Reshaping a nanobody against an Enterobacteriaceae kinase domain

The surface this nanobody covered ran from a set of strands, across a connecting loop, to a charged helix. It belonged to a protein kinase domain-containing protein from Enterobacteriaceae. All structures and binding effects here were model predictions, not experimental findings.

The target sequence: MDPRGNYLIKPIDELGQGTFGRVEKVEVYNTLGHFSGFYARKVLSVNPKLINHLFSLDDWKRRFEREVRYQAECTHDNVVPVCIHHLSIDNPWFVMELAECDLRKQMNEGVLTERDKLEMLRMVLKGVEYIHRNGYLHRDLKPENILMYPDGCYKISDFGLVKTINSEAQSAFLSNILQDRSIGIDLLPVD

The starting nanobody: QVQLQESGGGLVQAGGSLRLSCAASRSISSFASLNWYRQPPGMQRELVATIYRSGITKYADSVKGRFTISRDRARNTVYLQMNSLKPEDTGVYYCNADLTPAGSTKKNDYWGQGTQVTVSS

Backbone model:
Amino acid sequence: MDPRGNYLIKPIDELGQGTFGRVEKVEVYNTLGHFSGFYARKVLSVNPKLINHLFSLDDWKRRFEREVRYQAECTHDNVVPVCIHHLSIDNPWFVMELAECDLRKQMNEGVLTERDKLEMLRMVLKGVEYIHRNGYLHRDLKPENILMYPDGCYKISDFGLVKTINSEAQSAFLSNILQDRSIGIDLLPVD
Amino acid sequence: QVQLQESGGGLVQAGGSLRLSCAASRSISSFASLNWYRQPPGMQRELVATIYRSGITKYADSVKGRFTISRDRARNTVYLQMNSLKPEDTGVYYCNADLTPAGSTKKNDYWGQGTQVTVSS
């Protein structure tokens, strides 16, 4: 069990492994040992071959921390909340609720009625509007990052560098970092 | 490894009903979703119905209101109740158990061998 604040976290299953991290199914308990439920935990885990002259491990950690912080600042029904995080360690991580499915899978399977699609789109647009109103751009909005939850609600997930650091996203990611107004580097509206 | 075995297919007249069953070799509570697909003659395989771990169900437009997916955790079995059958419902029906976590690009699922459903006019 991994203690964090008022919680104890027990990894019980690995749900996925990528180049930049892994997703675990975890049990979460309060400090009195009461079970709170099953959650998903994303752990930054960078392949050493990706640590190079452009991107140090500290660079990857800073990007992970920044995206978690931005997502945690977003409080909206259609944005996945950050439940618990630990960013000041070698393998930073955060905990989120365990989703039922992602939209890409539902689209590929053709399981959405026209009514389902309209309801889903309305929820996603509400989430995007909220994110933009808070001064952020979700630069990787795609069906894989839209998750369905047990109440049938769709939420935008993964403000996360892990998805934007694939081969096509590296140049866009670097450009976005250099132009990110929240860090004070760029006064021009290039996004 | 997960083994899935479908049963309950057969020949039925239009307007009739069938109930398909799919027995799993391990606990169905461990899957993210349990699914029924069908492959009509000469056509691509298509999703018919899904039940997620929480119990939320989704259906293809062509079967909504006629088909019901359900499960029995004690028997490790998922069902497809098919009512008001039409000749267009003819095909091989497959059970699918999906462990793929939301947002993952790596597919992790299992398939049964299929059961034939034939709806005559």
């Amino acid at each position: 069990m991994d203690p964090r604040g008022n919680y104890l976290i027990k990894p019980i299953d690995e749900l996925g492994q990528g180049t930049f991290g892994r997703v675990e199914k975890v049990e979460v308990y309060n400090t009195l040992g009461h079970f709170s439920g099953f959650y998903a935990r994303k752990v930054l885990s960078v392949n050493p071959k990706l640590i190079n002259h452009l991107f140090s491990l500290d660079d990857w950690k800073r990007r992970f921390e920044r995206e978690v912080r931005y997502q945690a600042e977003c409080t909206h029904d259609n944005v996945v909340p950050v439940c618990i995080h630990h960013l000041s360690i070698d393998n930073p991580w955060f905990v989120m609720e365990l989703a039922e499915c992602d939209l890409r899978k539902q689209m590929n399977e053709g399981v959405l009625t026209e009514r389902d699609k309209l309801e889903m789109l309305r929820m996603v647009l509400k989430g995007v509007e909220y994110i933009h109103r808070n001064g952020y751009l979700h630069r990787d909005l795609k069906p894989e990052n839209i998750l369905m939850y047990p109440d049938g609600c769709y939420k935008i997930s993964d403000f996360g560098l892990v998805k934007t650091i694939n081969s096509e996203a590296q140049s866009a990611f670097l450009s976005n970092i250099l132009q990110d107004r929240s860090i004070g580097i760029d006064l021009l509206p290039v996004d | 490894q997960v083994q899935l075995q479908e049963s309950g297919g057969g020949l039925v007249q239009a307007g009739g009903s069938l109930r398909l069953s799919c027995a799993a070799s391990r606990s169905i509570s461990s899957f993210a979703s349990l699914n029924w697909y069908r492959q009509p003659p000469g056509m691509q395989r298509e999703l018919v119905a899904t039940i997620y771990r929480s119990g939320i169900t989704k259906y293809a437009d062509s079967v909504k209101g006629r088909f019901t997916i359900s499960r029995d955790r004690a028997r490790n079995t998922v069902y497809l109740q098919m009512n008001s059958l039409k000749p267009e419902d003819t095909g091989v029906y497959y059970c699918n158990a999906d462990l793929t976590p939301a947002g993952s690009t790596k597919k992790n699922d299992y398939w049964g061998q299929g059961t034939q459903v034939t709806v005559s006019s």

Numbering ran sequentially along each chain, without an antibody scheme. The nanobody met the target mainly through two binding loops, CDR2 and CDR3. Each variant was built on the current lead, initially this starting design, and compared with it.

Variant 1 put glycine in place of Ser33, tryptophan in place of Ile56 and serine in place of Gly103. Predicted affinity was far lower. Ile56, in CDR2, had rested on the target's Met148 and Pro150, while Gly103, in CDR3, had made a backbone hydrogen bond to its Asp102. Tryptophan may have been too bulky, but no reliable complex emerged to show it.

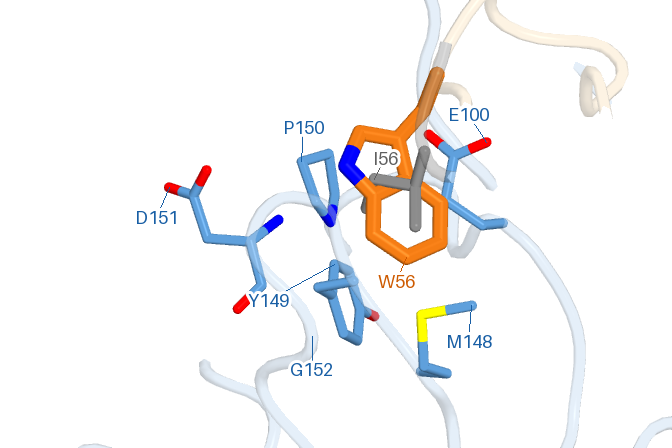
Tryptophan in place of Ile56 near Met148 and Pro150, with the old side chain gray, the new one orange and target residues blue. In every panel, a dashed line is a polar contact in that particular model; only those that persist from model to model count as bonds in the text.

For variant 2, with serine in place of Thr50 and phenylalanine in place of Asp98, the computed call was far worse. The binding position became uncertain. Asp98, in CDR3, had formed a salt bridge with the target's Lys105, which an uncharged ring could not reproduce.

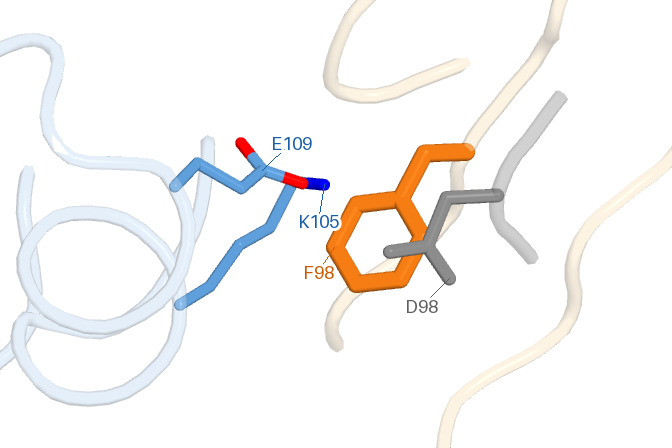
Phenylalanine in place of Asp98, with the target's Lys105 and Glu109.

Now, with tryptophan in place of Thr50, methionine in place of Tyr52 and glutamate in place of Gly103, predicted binding got much worse. Tyr52, in CDR2, had lain against the target's Glu100, Cys101 and Met148 and hydrogen-bonded to Gln106. Methionine offered neither ring nor hydroxyl, one possible reason the model could not place the binder.

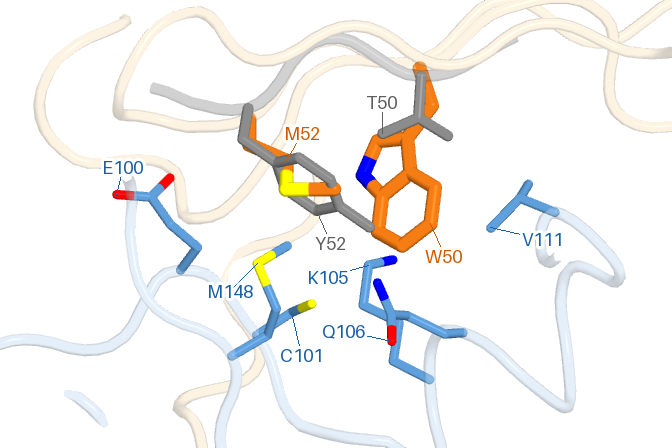
Methionine in place of Tyr52 and tryptophan in place of Thr50, near the target's Gln106, Val111 and Met148.

Variant 4 carried isoleucine in place of both Tyr52 and Lys58, and leucine in place of Tyr59. Expected affinity fell sharply, and the complex was poorly defined. Besides removing the Tyr52 ring, this took away a CDR2 lysine that had leaned on the target's Val111 and paired with Asp116.

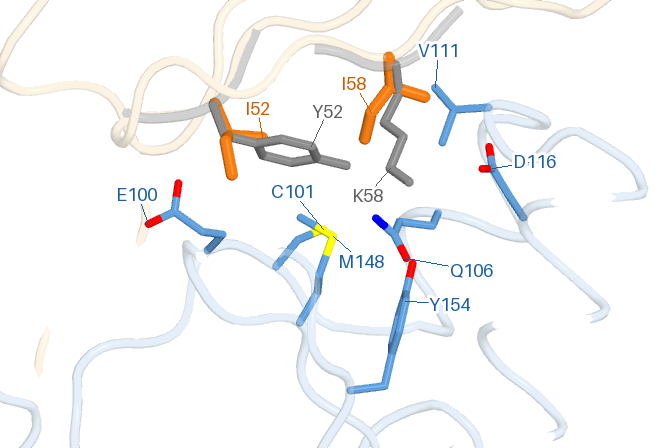
Isoleucine in place of Lys58 and Tyr52, laid onto the earlier pose, with the target's Gln106, Val111 and Asp116.

Histidine in place of Ser54, leucine in place of Lys58 and asparagine in place of Lys107 drew a prediction of far worse binding. Little Ser54, in CDR2, had hydrogen-bonded to the target's Glu100 through both backbone and side chain, beside Pro150. Histidine might have crowded that spot, though no dependable structure resulted.

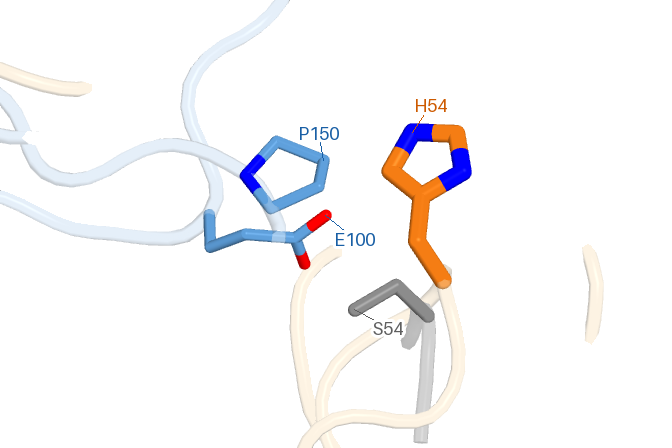
Histidine in place of Ser54, with the target's Glu100 and Pro150.

When it came to asparagine in place of Ser54, glutamine in place of Lys58 and phenylalanine in place of Tyr59, modelled binding dropped steeply. Tyr59 had only grazed the target, so the other replacements were likelier causes of the uncertain placement.

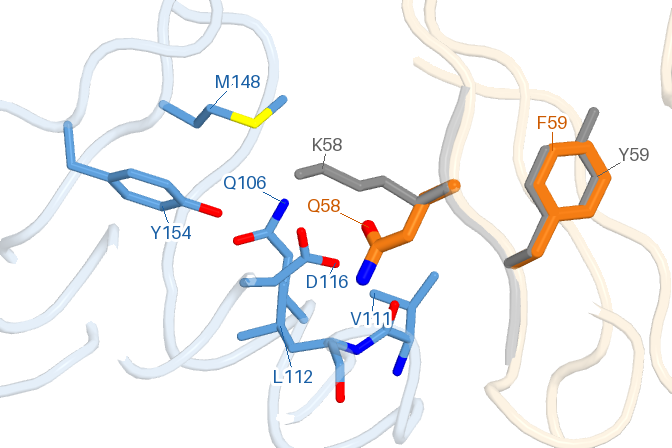
Glutamine in place of Lys58 and phenylalanine in place of Tyr59, laid onto the earlier pose, near the target's Val111 and Asp116.

Variant 7, with asparagine in place of Lys58 and leucine in place of Lys107, had far lower predicted affinity. No clear binding mode survived. Lys107, in CDR3, had made no steady contact, so suspicion fell on asparagine, perhaps too short and polar to cover the target's Val111.

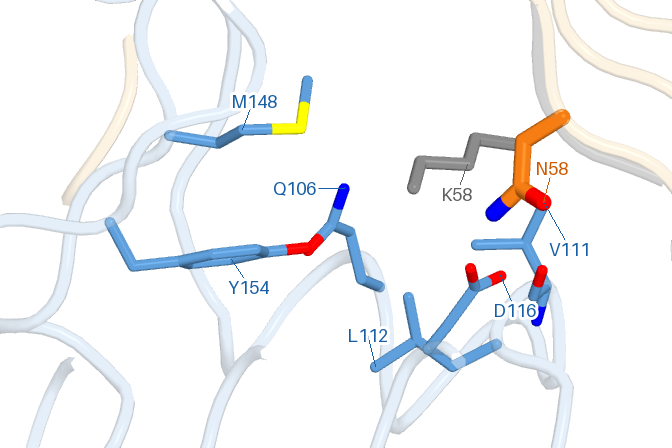
Asparagine in place of Lys58, laid onto the earlier pose, with the target's Val111 and Asp116.

For tyrosine in place of Pro101 and arginine in place of Lys107, the computed call was better. Proline had touched only the target's Leu15. Tyrosine also reached Val23, Ala40, Leu98 and Ala99, hydrogen-bonding to the Ala99 backbone. Since the arginine made no steady contact, filling this hydrophobic pocket was the likelier explanation. Both replacements entered the current lead.

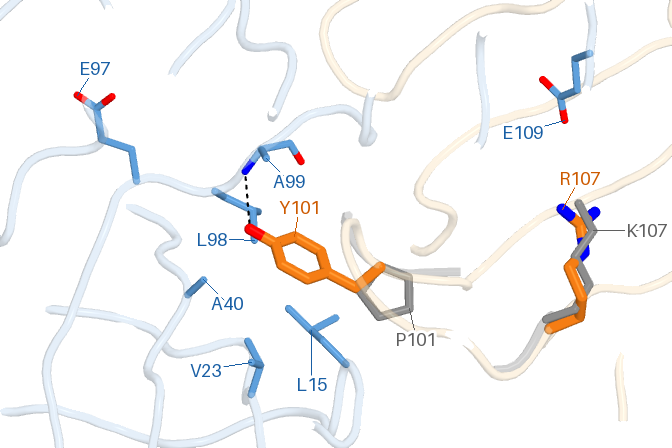
Tyrosine in place of Pro101 and arginine in place of Lys107, with the target's Leu15, Val23, Ala99 and Glu109.

Now, with proline in place of Ala32 and glutamine in place of Tyr59, predicted binding got worse. Before and after, position 32 in CDR1 merely brushed the target's Glu100, and position 59 its Val111. The contacts did not explain the loss.

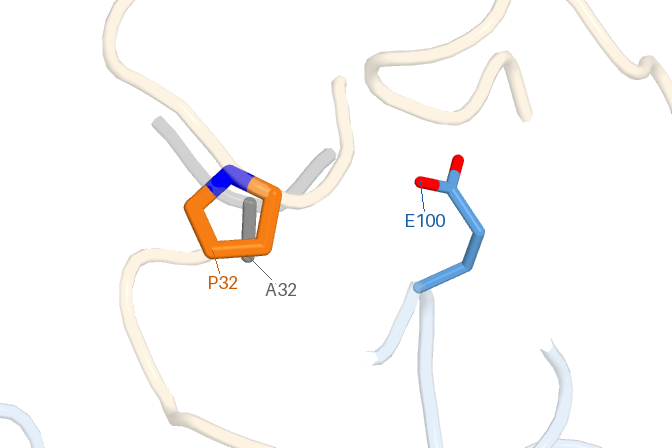
Proline in place of Ala32, with the target's Glu100.

Variant 10 put asparagine in place of Tyr52, leucine in place of Arg53 and asparagine in place of Asp98. Expected affinity was far lower, with no trustworthy complex. In the current lead, Arg53 of CDR2 had hydrogen-bonded to the backbone of the target's Leu98 and Ala99 and formed a salt bridge with Glu100. Leucine could do neither, and the Tyr52 ring and Asp98 charge went too.

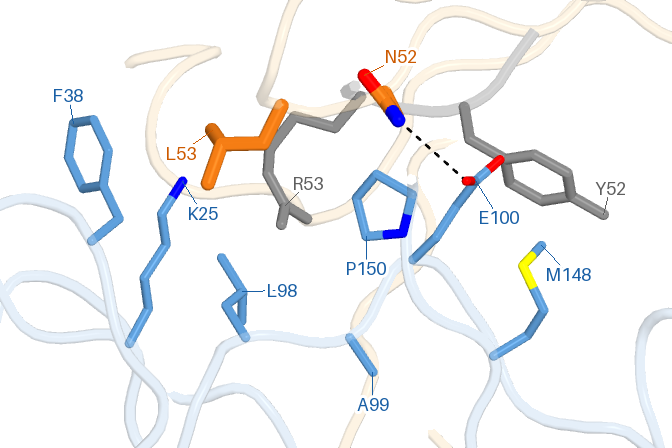
Leucine in place of Arg53 and asparagine in place of Tyr52, near the target's Leu98, Glu100 and Met148.

Tryptophan in place of Tyr52 with lysine in place of Arg53 was predicted to be far worse. The fit became uncertain despite keeping a ring and a positive charge, suggesting that exact shape or hydrogen bonding mattered around the target's Glu100.

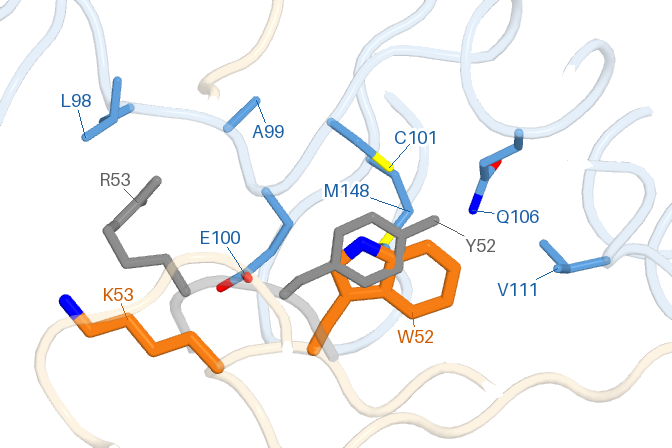
Tryptophan in place of Tyr52 and lysine in place of Arg53, around the target's Ala99, Glu100 and Gln106.

When it came to tryptophan in place of Tyr52 with tyrosine in place of Arg53, modelled binding again fell heavily. The model could not seat the binder, possibly because adjacent bulky rings crowded the target's loop.

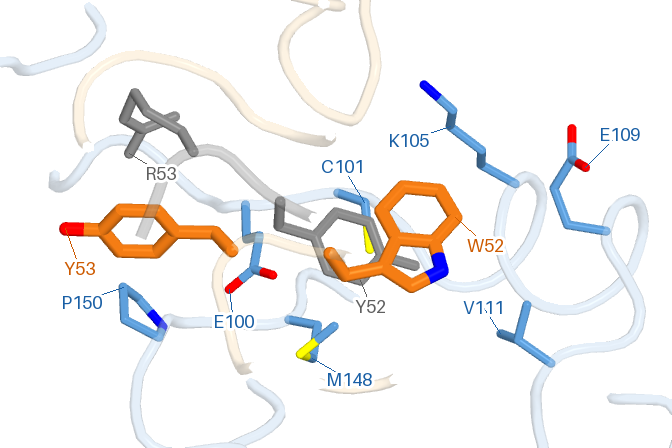
Tryptophan in place of Tyr52 and tyrosine in place of Arg53, near the target's Glu100, Cys101 and Met148.

Variant 13, with threonine in place of Arg53 and arginine in place of Ile56, had much lower predicted affinity. Threonine lacked arginine's reach, while the new arginine brought charge to the target's nonpolar Met148 and Pro150. Either could have unsettled the complex.

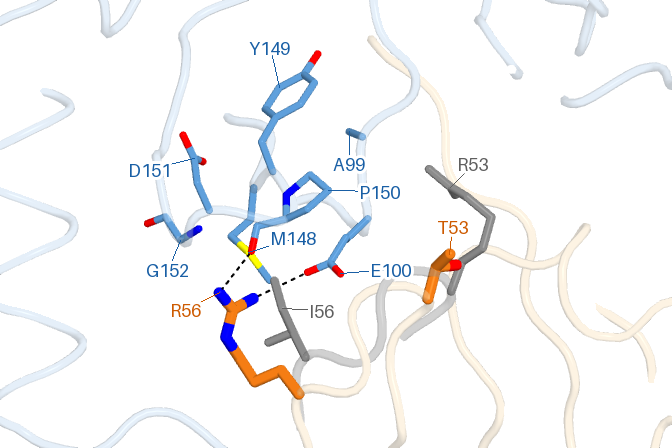
Arginine in place of Ile56 and threonine in place of Arg53, with the target's Glu100, Met148 and Pro150.

For tryptophan in place of Ser33, asparagine in place of Thr50 and glycine in place of Ser104, the computed call was far worse. No convincing arrangement emerged. Ser33, in CDR1, had been hydrogen-bonding to the target's Lys105, where a large ring may not have fitted. The other two positions had hardly made contact.

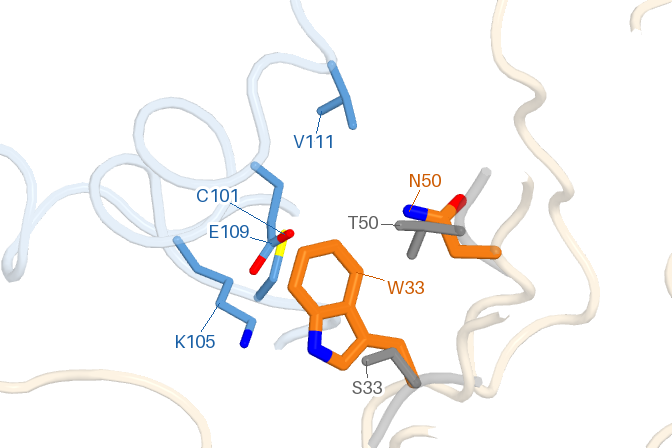
Tryptophan in place of Ser33 and asparagine in place of Thr50, near the target's Lys105 and Glu109.

Now, with phenylalanine in place of Tyr101 and tyrosine in place of Gly103, predicted binding got far better. Position 103 traded its backbone bond to the target's Asp102 for ring contacts with Val23, Met96 and Leu147. Phe101 gave up the Ala99 hydrogen bond and lay against the target's Leu15, Lys25 and Leu98. Together the rings apparently covered the hydrophobic pocket more fully, and both joined the current lead.

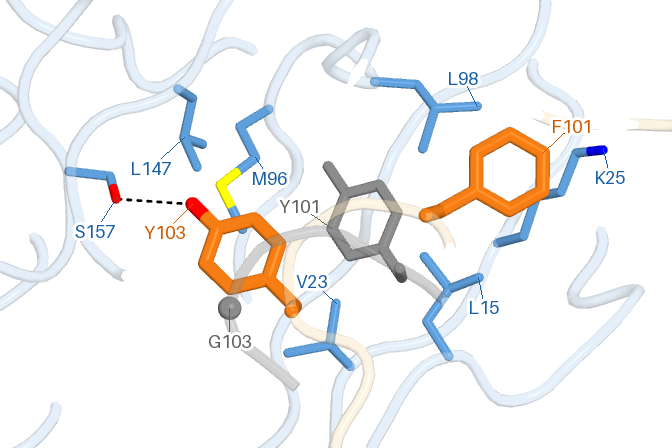
Phenylalanine in place of Tyr101 and tyrosine in place of Gly103, among the target's Leu15, Val23, Met96 and Leu147.

Variant 16 had serine in place of Tyr52 and tyrosine in place of Arg53. Expected affinity was far lower, and placement was unreliable. Serine kept a hydroxyl but probably could not reach the target's Gln106, and tyrosine could not supply arginine's salt bridge to Glu100.

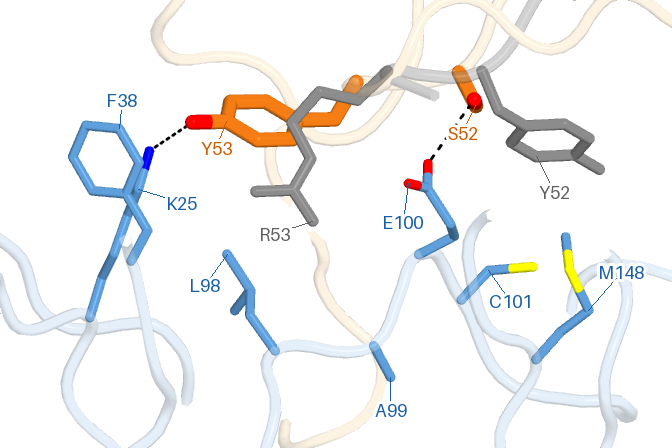
Tyrosine in place of Arg53 and serine in place of Tyr52, near the target's Leu98, Glu100 and Met148.

Serine in place of Thr100 with tyrosine in place of Phe101 made no real predicted difference. In CDR3, tyrosine kept the target's Leu15 and Leu98 and hydrogen-bonded to Lys25, while serine lost most of threonine's contact with Lys105. These effects may have cancelled, and the current lead stood.

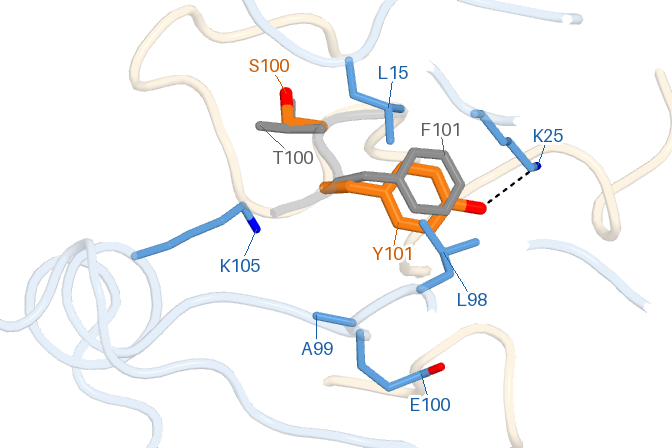
Tyrosine in place of Phe101 and serine in place of Thr100, with the target's Leu15, Lys25 and Lys105.

When it came to phenylalanine in place of Ile56, methionine in place of Lys58 and tyrosine in place of Phe101, modelled binding got better. Phe56 kept the target's Met148 and exchanged Pro150 for Asp151 and Gly152. Met58 still covered Val111, and Tyr101 again bonded to Lys25. The salt bridges from binder positions 58 and 53 both disappeared, so neither seemed essential. No single replacement could take the credit, and all three were kept.

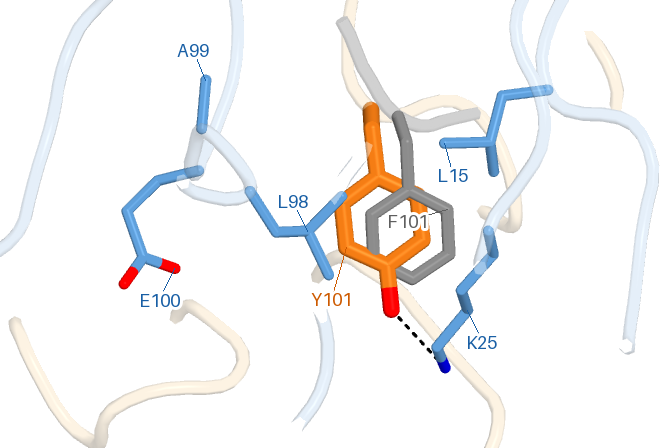
Tyrosine in place of Phe101, with the target's Leu15, Lys25 and Leu98.

That variant was the best overall, predicted to bind far better than the start, with a confidently modelled interface. It differed by Phe56, Met58, Tyr101, Tyr103 and Arg107.

The final nanobody: QVQLQESGGGLVQAGGSLRLSCAASRSISSFASLNWYRQPPGMQRELVATIYRSGFTMYADSVKGRFTISRDRARNTVYLQMNSLKPEDTGVYYCNADLTYAYSTKRNDYWGQGTQVTVSS

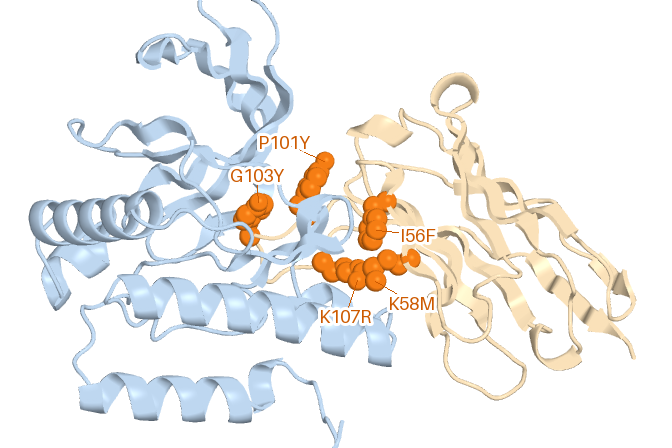
The final complex, with the target pale blue, the binder pale orange and side chains differing from the start as orange spheres.

So what did this target want? The predictions favored aromatic rings in CDR3: tyrosine or phenylalanine at 101 against the target's Leu15 and Leu98, and tyrosine at 103 among its Val23, Ala40, Met96 and Leu147, ultimately hydrogen-bonding to the Ala99 backbone. In CDR2 they favored phenylalanine at 56 over the target's Met148 and a long, unbranched side chain at 58 over Val111. Facing the helix, the binder's Asp98 paired with Lys105, and its Arg107 eventually with Glu109.

The predictions also favored keeping the binder's Tyr52, Arg53 and Ser54 around the target's Glu100. Every variant that altered those residues or Asp98 fared far worse, as did those with tryptophan at 33, 50 or 56. These looked like the replacements to avoid, although none was tried alone.